# Fitting a minibinder around a loop tryptophan of flavodoxin

A tryptophan in a surface loop was the most distinctive residue of this site, with a tyrosine beside it and hydrophobic and basic side chains on the neighbouring loops. The target was flavodoxin from the Terrabacteria group, and the binder was a helical miniprotein of 70 residues. All structures and outcomes here were computed predictions, not laboratory measurements.

Target sequence: MNIEVRYLSKSGNTKKVADAIASELGIVAQPITRGVSKNTDILFIGGALYWAGIDSDLKKFIMNLDSSVKKVAVFSTASIAKSAYPEMKKLLESRGINVCSDEFHCRGEFMKLHKNRPNQEDLILAKKFARDIVK

Starting binder: NLNLPAAELQALIDRFEQIPPEFLEDPEVKRIRRKLTAVAMSGDPSEEEEQEFTRLLMELLAVNQRLAAQ

Modelled complex:
Amino acid sequence: MNIEVRYLSKSGNTKKVADAIASELGIVAQPITRGVSKNTDILFIGGALYWAGIDSDLKKFIMNLDSSVKKVAVFSTASIAKSAYPEMKKLLESRGINVCSDEFHCRGEFMKLHKNRPNQEDLILAKKFARDIVK
Amino acid sequence: NLNLPAAELQALIDRFEQIPPEFLEDPEVKRIRRKLTAVAMSGDPSEEEEQEFTRLLMELLAVNQRLAAQ
Repeated sequence: MNIEVRYLSKSGNTKKVADAIASELGIVAQPITRGVSKNTDILFIGGALYWAGIDSDLKKFIMNLDSSVKKVAVFSTASIAKSAYPEMKKLLESRGINVCSDEFHCRGEFMKLHKNRPNQEDLILAKKFARDIVK
Repeated sequence: NLNLPAAELQALIDRFEQIPPEFLEDPEVKRIRRKLTAVAMSGDPSEEEEQEFTRLLMELLAVNQRLAAQ
């Protein structure tokens, strides 16, 4: 089973989640600038939700993703309550790629909001998410 | 006052998320949302950038009130 993790992280919040997921699975998370292997069985994709939506580079990554990827699991962070999952799911499905209904989302530190998030409890839940997806 | 407690800052952000969809096409709303997003994407905003973010939220609230009065 070939599993890969890709993230786009400007503040480091999403990278913390990506690293926790990858560590739990015994692999290394890579930025979205790293190409994804053909016929990857499970690809974890993570990004932050901003007020104008997800970053355009993350959109481009999804729109150029090799369609041989069998399944995608989404994770996200944000200073707001909303997850990036709906926007990412729509883009992935437009590419004909299967998207897991389970997703991971948590708060991320921004200014004086959500200080120290993601925290250790968040990362424990991210690792559980990783185990549940690959079962 | 641009030095708001975290709870008041979150309340402003929550109001911003409740802006009616028809107002999102207003040029001033678009301009302010782009600037807010740019501060958020900096990753580690300076004190000056945090103050600008709060000012932009208050400006957006004022624009929303103006549009609702029309």

In the starting model, the binder's Ile13, Phe16, Ala40 and Phe53 surrounded the target's Trp51. Helix 3 lay against the target's Tyr50, and the binder's N-terminal stretch ran past the target's Lys112. Each candidate was made by mutating the parent, meaning the best binder so far.

## Candidate 1

Tryptophan in place of Arg33 underperformed the parent in silico. From helix 3, the arginine had hydrogen-bonded to the backbone of the target's Trp51. The variant could not be placed reliably, but a rigid indole would probably struggle to match the reach of that flexible donor.

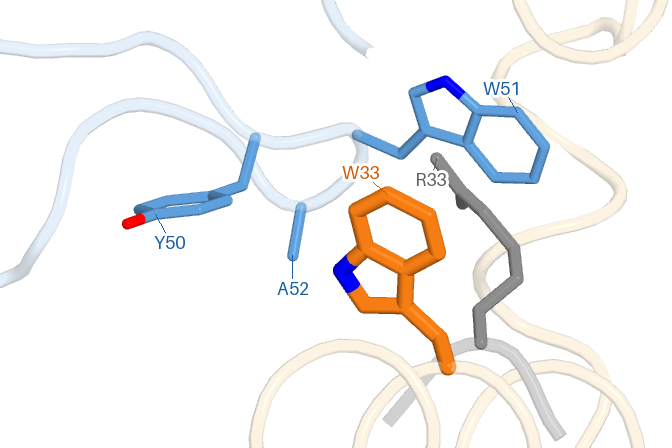
Tryptophan in place of Arg33, with the old side chain gray, the new one orange, and the target's Tyr50, Trp51 and Ala52 blue. In every panel, a dashed line is a polar contact in that particular model; some don't hold up in repeat predictions, and the text doesn't count them.

## Candidate 2

With lysine in place of Glu17, the binder underperformed in silico. This loop glutamate had rested against the target's Ile80. The mutation reversed its charge, and the modelled complex was too uncertain to show what the lysine did.

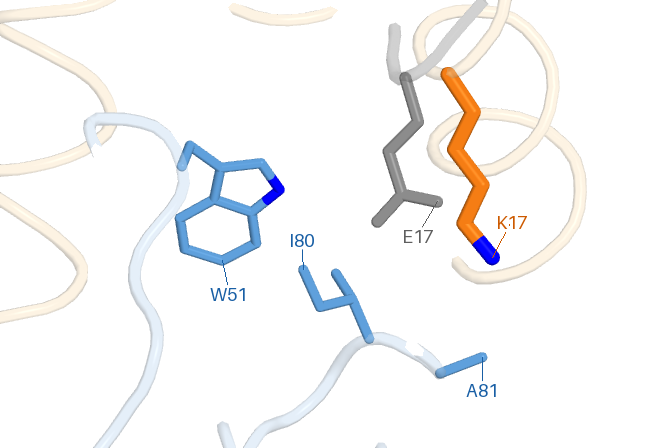
Lysine in place of Glu17, overlaid on the parent's pose, near the target's Trp51, Ile80 and Ala81.

## Candidate 3

Methionine in place of Glu50, together with leucine in place of Phe53, underperformed computationally. Both helix 4 residues had touched the target's Met111, and the phenylalanine also met its Trp51 and Phe110. No dependable arrangement emerged. Losing a ring among aromatic neighbours could have been costly, but the leucine was never tested alone.

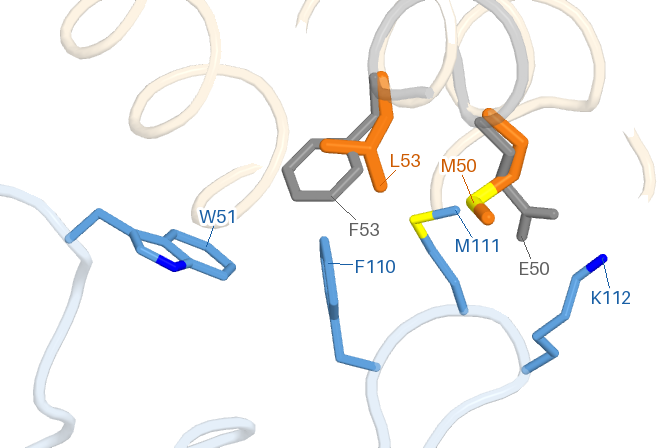
Methionine in place of Glu50 and leucine in place of Phe53, overlaid on the parent's pose, with the target's Trp51, Phe110, Met111 and Lys112.

## Candidate 4

Arginine in place of Glu17 underperformed in the prediction. Where the glutamate had leaned on the target's Ile80, the arginine had no trustworthy placement. Neither basic residue had helped as a single mutation, though the contacts did not reveal why.

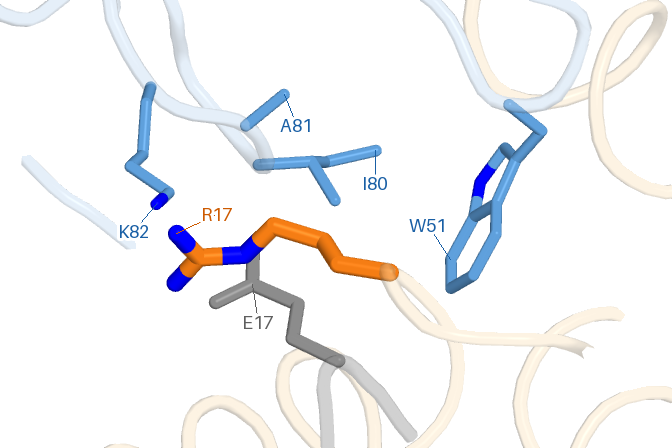
Arginine in place of Glu17, beside the target's Trp51, Ile80, Ala81 and Lys82.

## Candidate 5

Lysine in place of Glu17, combined with methionine in place of Leu36, roughly matched the parent in silico and was not kept. The lysine only brushed the target's Ile80, Ala81 and Lys82. On helix 3, the methionine settled against the target's Trp51, which the leucine had hardly reached. The binder's Arg33 and Met41 also gained contact with the target's Ala52 and Lys10, respectively. Since the lysine alone had underperformed, the methionine apparently compensated, perhaps through closer packing.

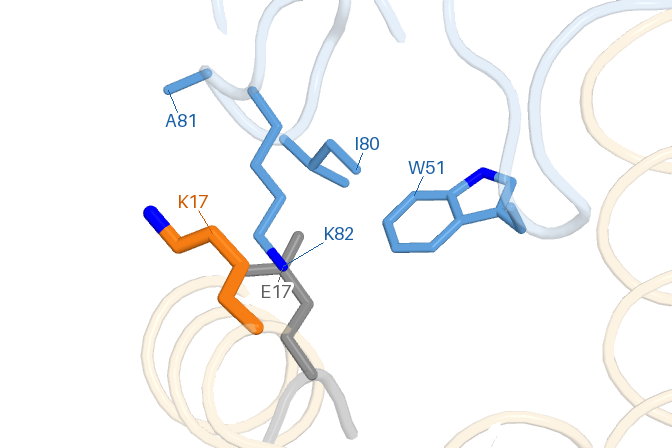
Lysine in place of Glu17, with the target's Trp51, Ile80, Ala81 and Lys82.

## Candidate 6

On its own, methionine in place of Glu50 underperformed in silico. The glutamate had lain against the target's Met111, seemingly a good neighbour for a hydrophobic residue, yet the variant found no convincing pose. Candidate 3 might therefore have suffered even without its leucine.

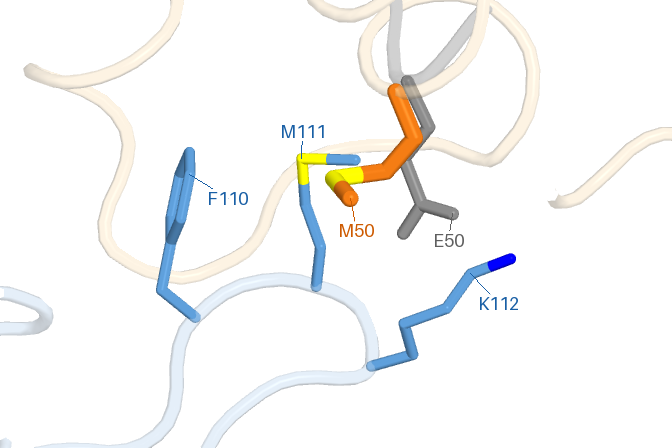
Methionine in place of Glu50, superimposed on the parent's pose, near the target's Phe110, Met111 and Lys112.

## Candidate 7

This candidate carried alanine in place of Pro5 and asparagine in place of Gly43, and it underperformed in the model. The proline had grazed the target's Lys112, and the glycine its Lys10 and Ser11. The new contacts could not be read with confidence. Proline and glycine often set loop geometry, so either mutation might have disturbed the backbone.

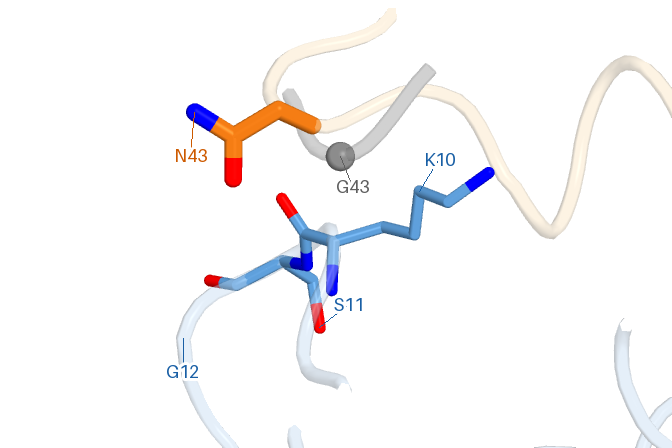
Asparagine in place of Gly43, beside the target's Lys10, Ser11 and Gly12.

## Candidate 8

Glutamine in place of both Ile13 and Ala40 outperformed the starting binder in silico, and this became the parent. On helix 1, Gln13 kept the isoleucine's contact with the target's Trp51, reached its Ile80, and hydrogen-bonded to the backbone and side chain of its Ser79. On helix 3, Gln40 stayed against the target's Tyr50 and Phe110, exchanging the alanine's packing on Trp51 for a hydrogen bond to that residue's backbone. The binder's Met41 also met the target's Lys10.

The amides probably satisfied polar groups to which the hydrocarbon side chains could not bond, although neither mutation could be credited separately.

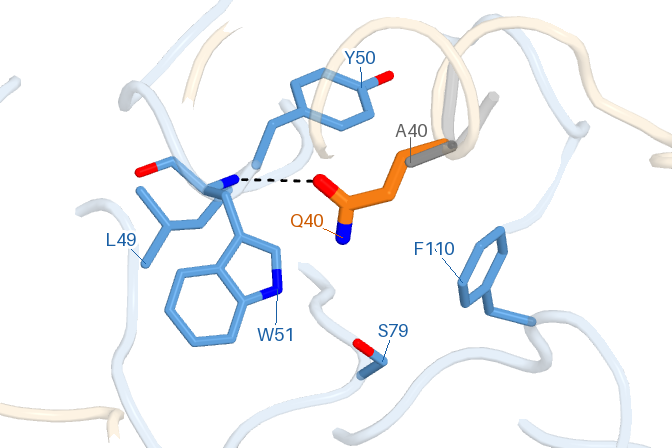
Glutamine in place of Ala40, among the target's Leu49, Tyr50, Trp51, Ser79 and Phe110.

## Candidate 9

Isoleucine in place of Pro5 underperformed the new parent by a wide margin in silico. The proline had only skimmed the target's Lys112, and the variant's docking was unresolved. Its ring may have braced the loop in which the binder's Leu4 made a backbone hydrogen bond to that lysine, which would also fit candidate 7.

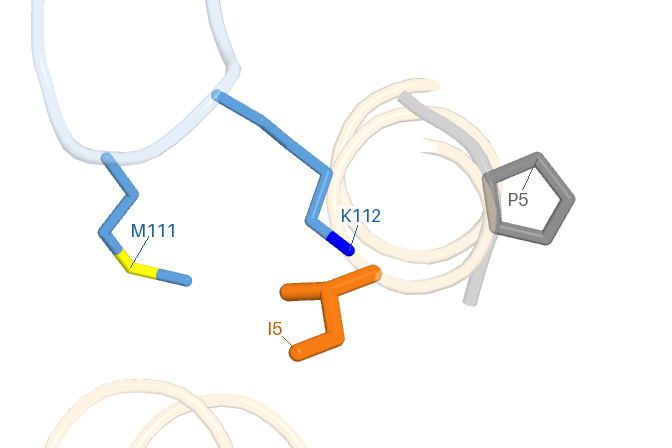
Isoleucine in place of Pro5, overlaid on the parent's pose, near the target's Met111 and Lys112.

## Candidate 10

With aspartate in place of Glu50, the candidate underperformed severely in silico. The glutamate's contact with the target's Met111 gave way to an ill-defined complex. Aspartate preserved the charge and methionine had roughly preserved the length, so this position seemed to need both.

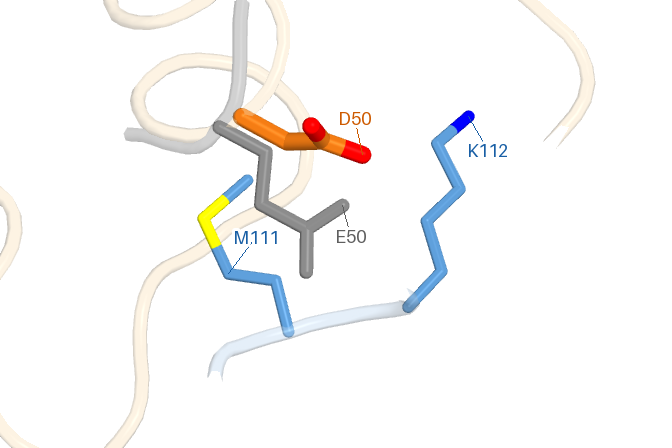
Aspartate in place of Glu50, with the target's Met111 and Lys112.

## Candidate 11

Alanine in place of Glu49 far outperformed the parent in silico and was carried forward. This helix 4 glutamate had made no persistent target contact, and the alanine scarcely reached the target's Met111. Next door, however, the binder's Glu50 now lay along the target's Lys112, forming a salt bridge with it and a hydrogen bond to its backbone. The binder's Glu17 meanwhile left the target's Ile80. Removing an adjacent negative charge may have freed Glu50 to adopt a more useful orientation.

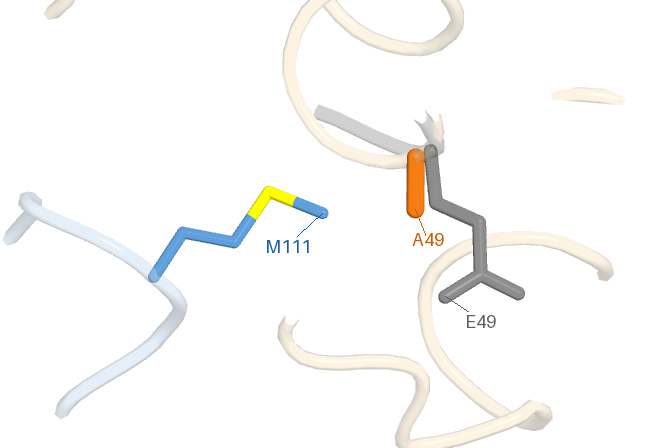
Alanine in place of Glu49, near the target's Met111.

## Candidate 12

Methionine in place of Ala49 underperformed computationally. It made fuller contact with the target's Met111 than the alanine had, and the binder's Glu17 returned to the target's Ile80. These added contacts did not explain the result, but alanine's advantage over both glutamate and methionine suggested a preference for a small residue.

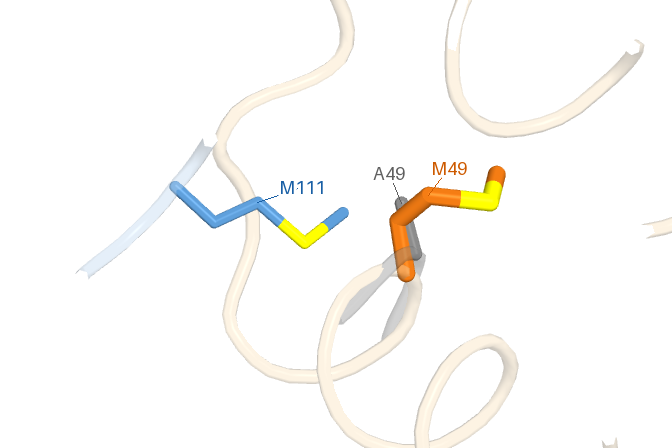
Methionine in place of Ala49, beside the target's Met111.

## Candidate 13

With tyrosine in place of Phe53, the binder greatly outperformed its parent in silico and replaced it. The ring remained against the target's Trp51 and Phe110, lost contact with its Met111, and added a hydrogen bond to Trp51. The binder's Gln13 gave up its bond to the side chain of the target's Ser79. The new hydroxyl plausibly supplied a partner for the indole NH while preserving the aromatic packing.

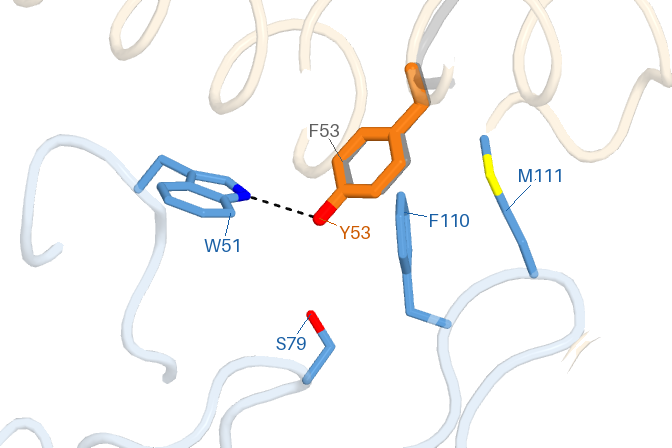
Tyrosine in place of Phe53, among the target's Trp51, Ser79, Phe110 and Met111.

## Candidate 14

Tyrosine in place of Asp14 underperformed in the prediction. The helix 1 aspartate had formed a salt bridge with the target's Arg107, whereas the tyrosine found no lasting partner. The binder's Leu60 also slipped off the target's Trp51. These losses apparently outweighed gains by the binder's Glu17, which touched the target's Ile80 and hydrogen-bonded to the backbone of its Ala81.

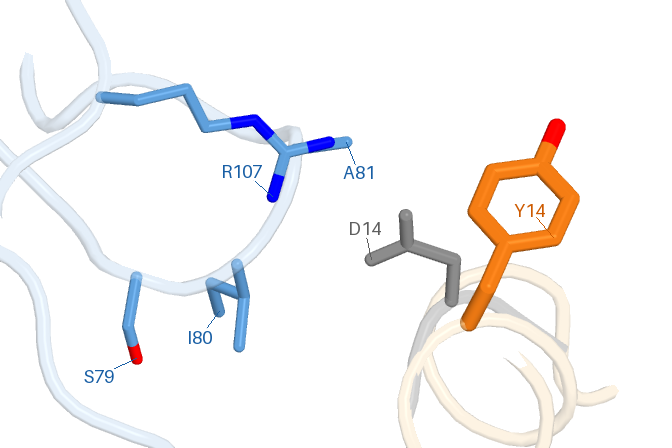
Tyrosine in place of Asp14, with the target's Ser79, Ile80, Ala81 and Arg107.

## Candidate 15

Tryptophan in place of Leu9 and glutamate in place of Gln10 together underperformed in silico. On helix 1, the tryptophan retained the leucine's contacts with the target's Lys112 and Leu113 and added its Met111. The glutamate traded the glutamine's contact with the target's His114 for a salt bridge to its Arg107, which the binder's Asp14 lost.

The binder's Glu17 gained a hydrogen bond to the target's Ala81 backbone, but Glu50 no longer lay against the target's Lys112 or bonded to its backbone. The new residues may have competed with established interactions, though their effects could not be separated.

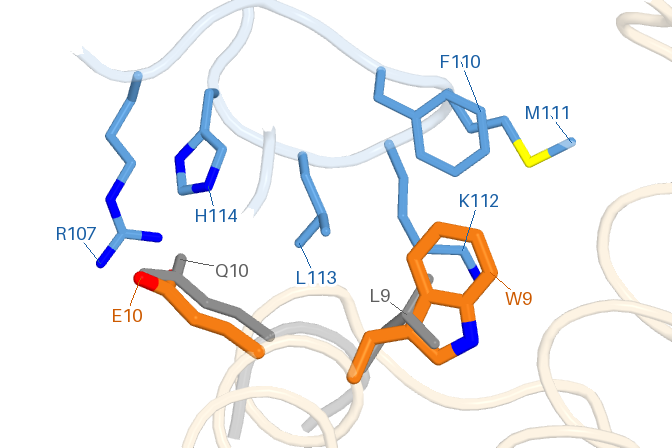
Tryptophan in place of Leu9 and glutamate in place of Gln10, with the target's Arg107 and Phe110 through His114.

## Candidate 16

Alanine in place of Val63 performed about level with the parent in silico, and the valine stayed. Neither side chain at this helix 4 position engaged the target consistently, which probably explained the indifference.

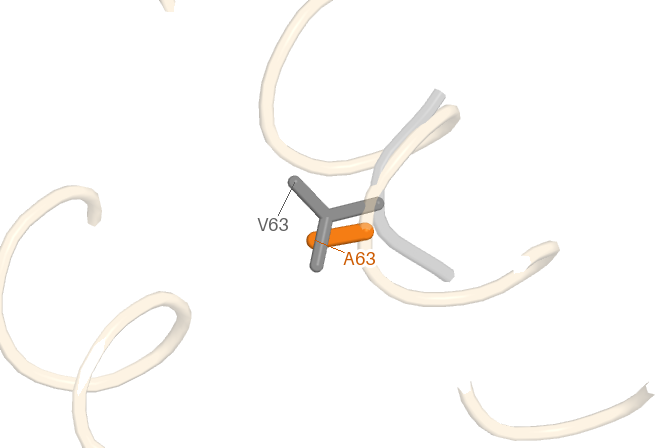
Alanine in place of Val63, with no target residue close enough to draw.

## Candidate 17

Leucine in place of Thr37 heavily underperformed the parent in silico. It preserved this helix 3 position's contact with the target's Tyr50 but lost the threonine's hydrogen bonds to the target's backbone at Trp51 and Ala52. The binder's Gln13 and Gln40 stopped packing against Trp51, and its Met41 left the target's Asp55. Gln13 regained its bond to the target's Ser79, and the binder's Glu17 again met the target's Ile80. The larger, nonpolar side chain likely both removed an anchor and displaced its neighbours.

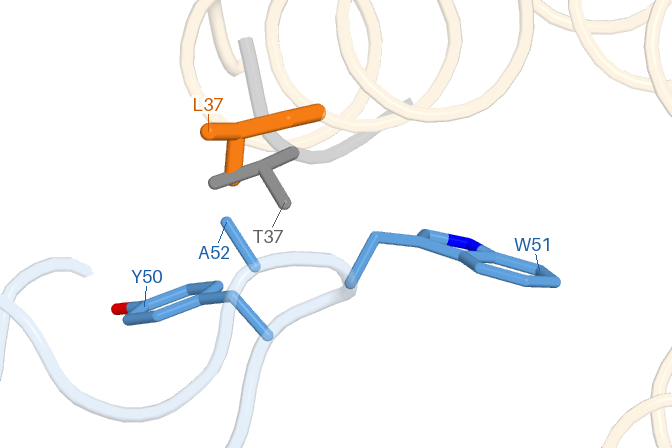
Leucine in place of Thr37, beside the target's Tyr50, Trp51 and Ala52.

## What the predictions favored

Candidate 13 was the best overall, far outperforming the start in silico with a confidently modelled interface. It carried glutamine in place of Ile13 and Ala40, alanine in place of Glu49, and tyrosine in place of Phe53.

Final binder: NLNLPAAELQALQDRFEQIPPEFLEDPEVKRIRRKLTAVQMSGDPSEEAEQEYTRLLMELLAVNQRLAAQ

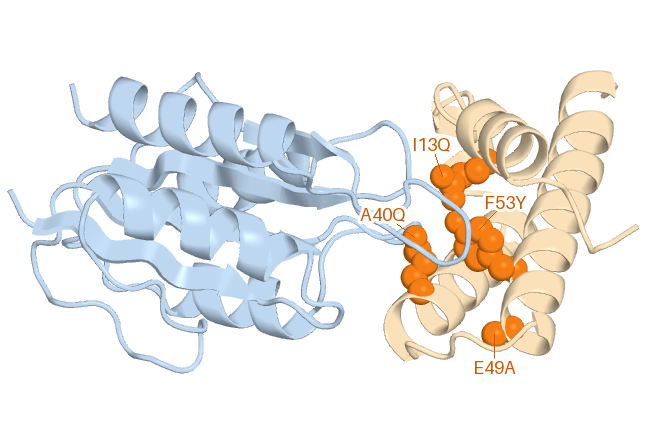
The final complex, with the target pale blue, the binder pale orange, and side chains that differ from the start as orange spheres.

The predictions favored enclosing the target's Trp51 with both hydrophobic and polar groups. The binder's Phe16, Leu36, Leu57 and Leu60 supplied nonpolar surface, and Tyr53 offered a ring that could also hydrogen-bond. Its Arg33, Thr37 and Gln40 bonded to the backbone of the tryptophan's loop, while Gln13 and Gln40 engaged the target's Ser79.

At the rim, the models preferred acidic residues facing the target's basic ones: Asp14 against Arg107, and a full-length Glu50 against Lys112, with a small residue at binder position 49. They argued against replacing the binder's Pro5, introducing a basic residue alone at position 17, or putting bulky hydrophobic side chains at positions 33 and 37, where polar groups met the target's backbone.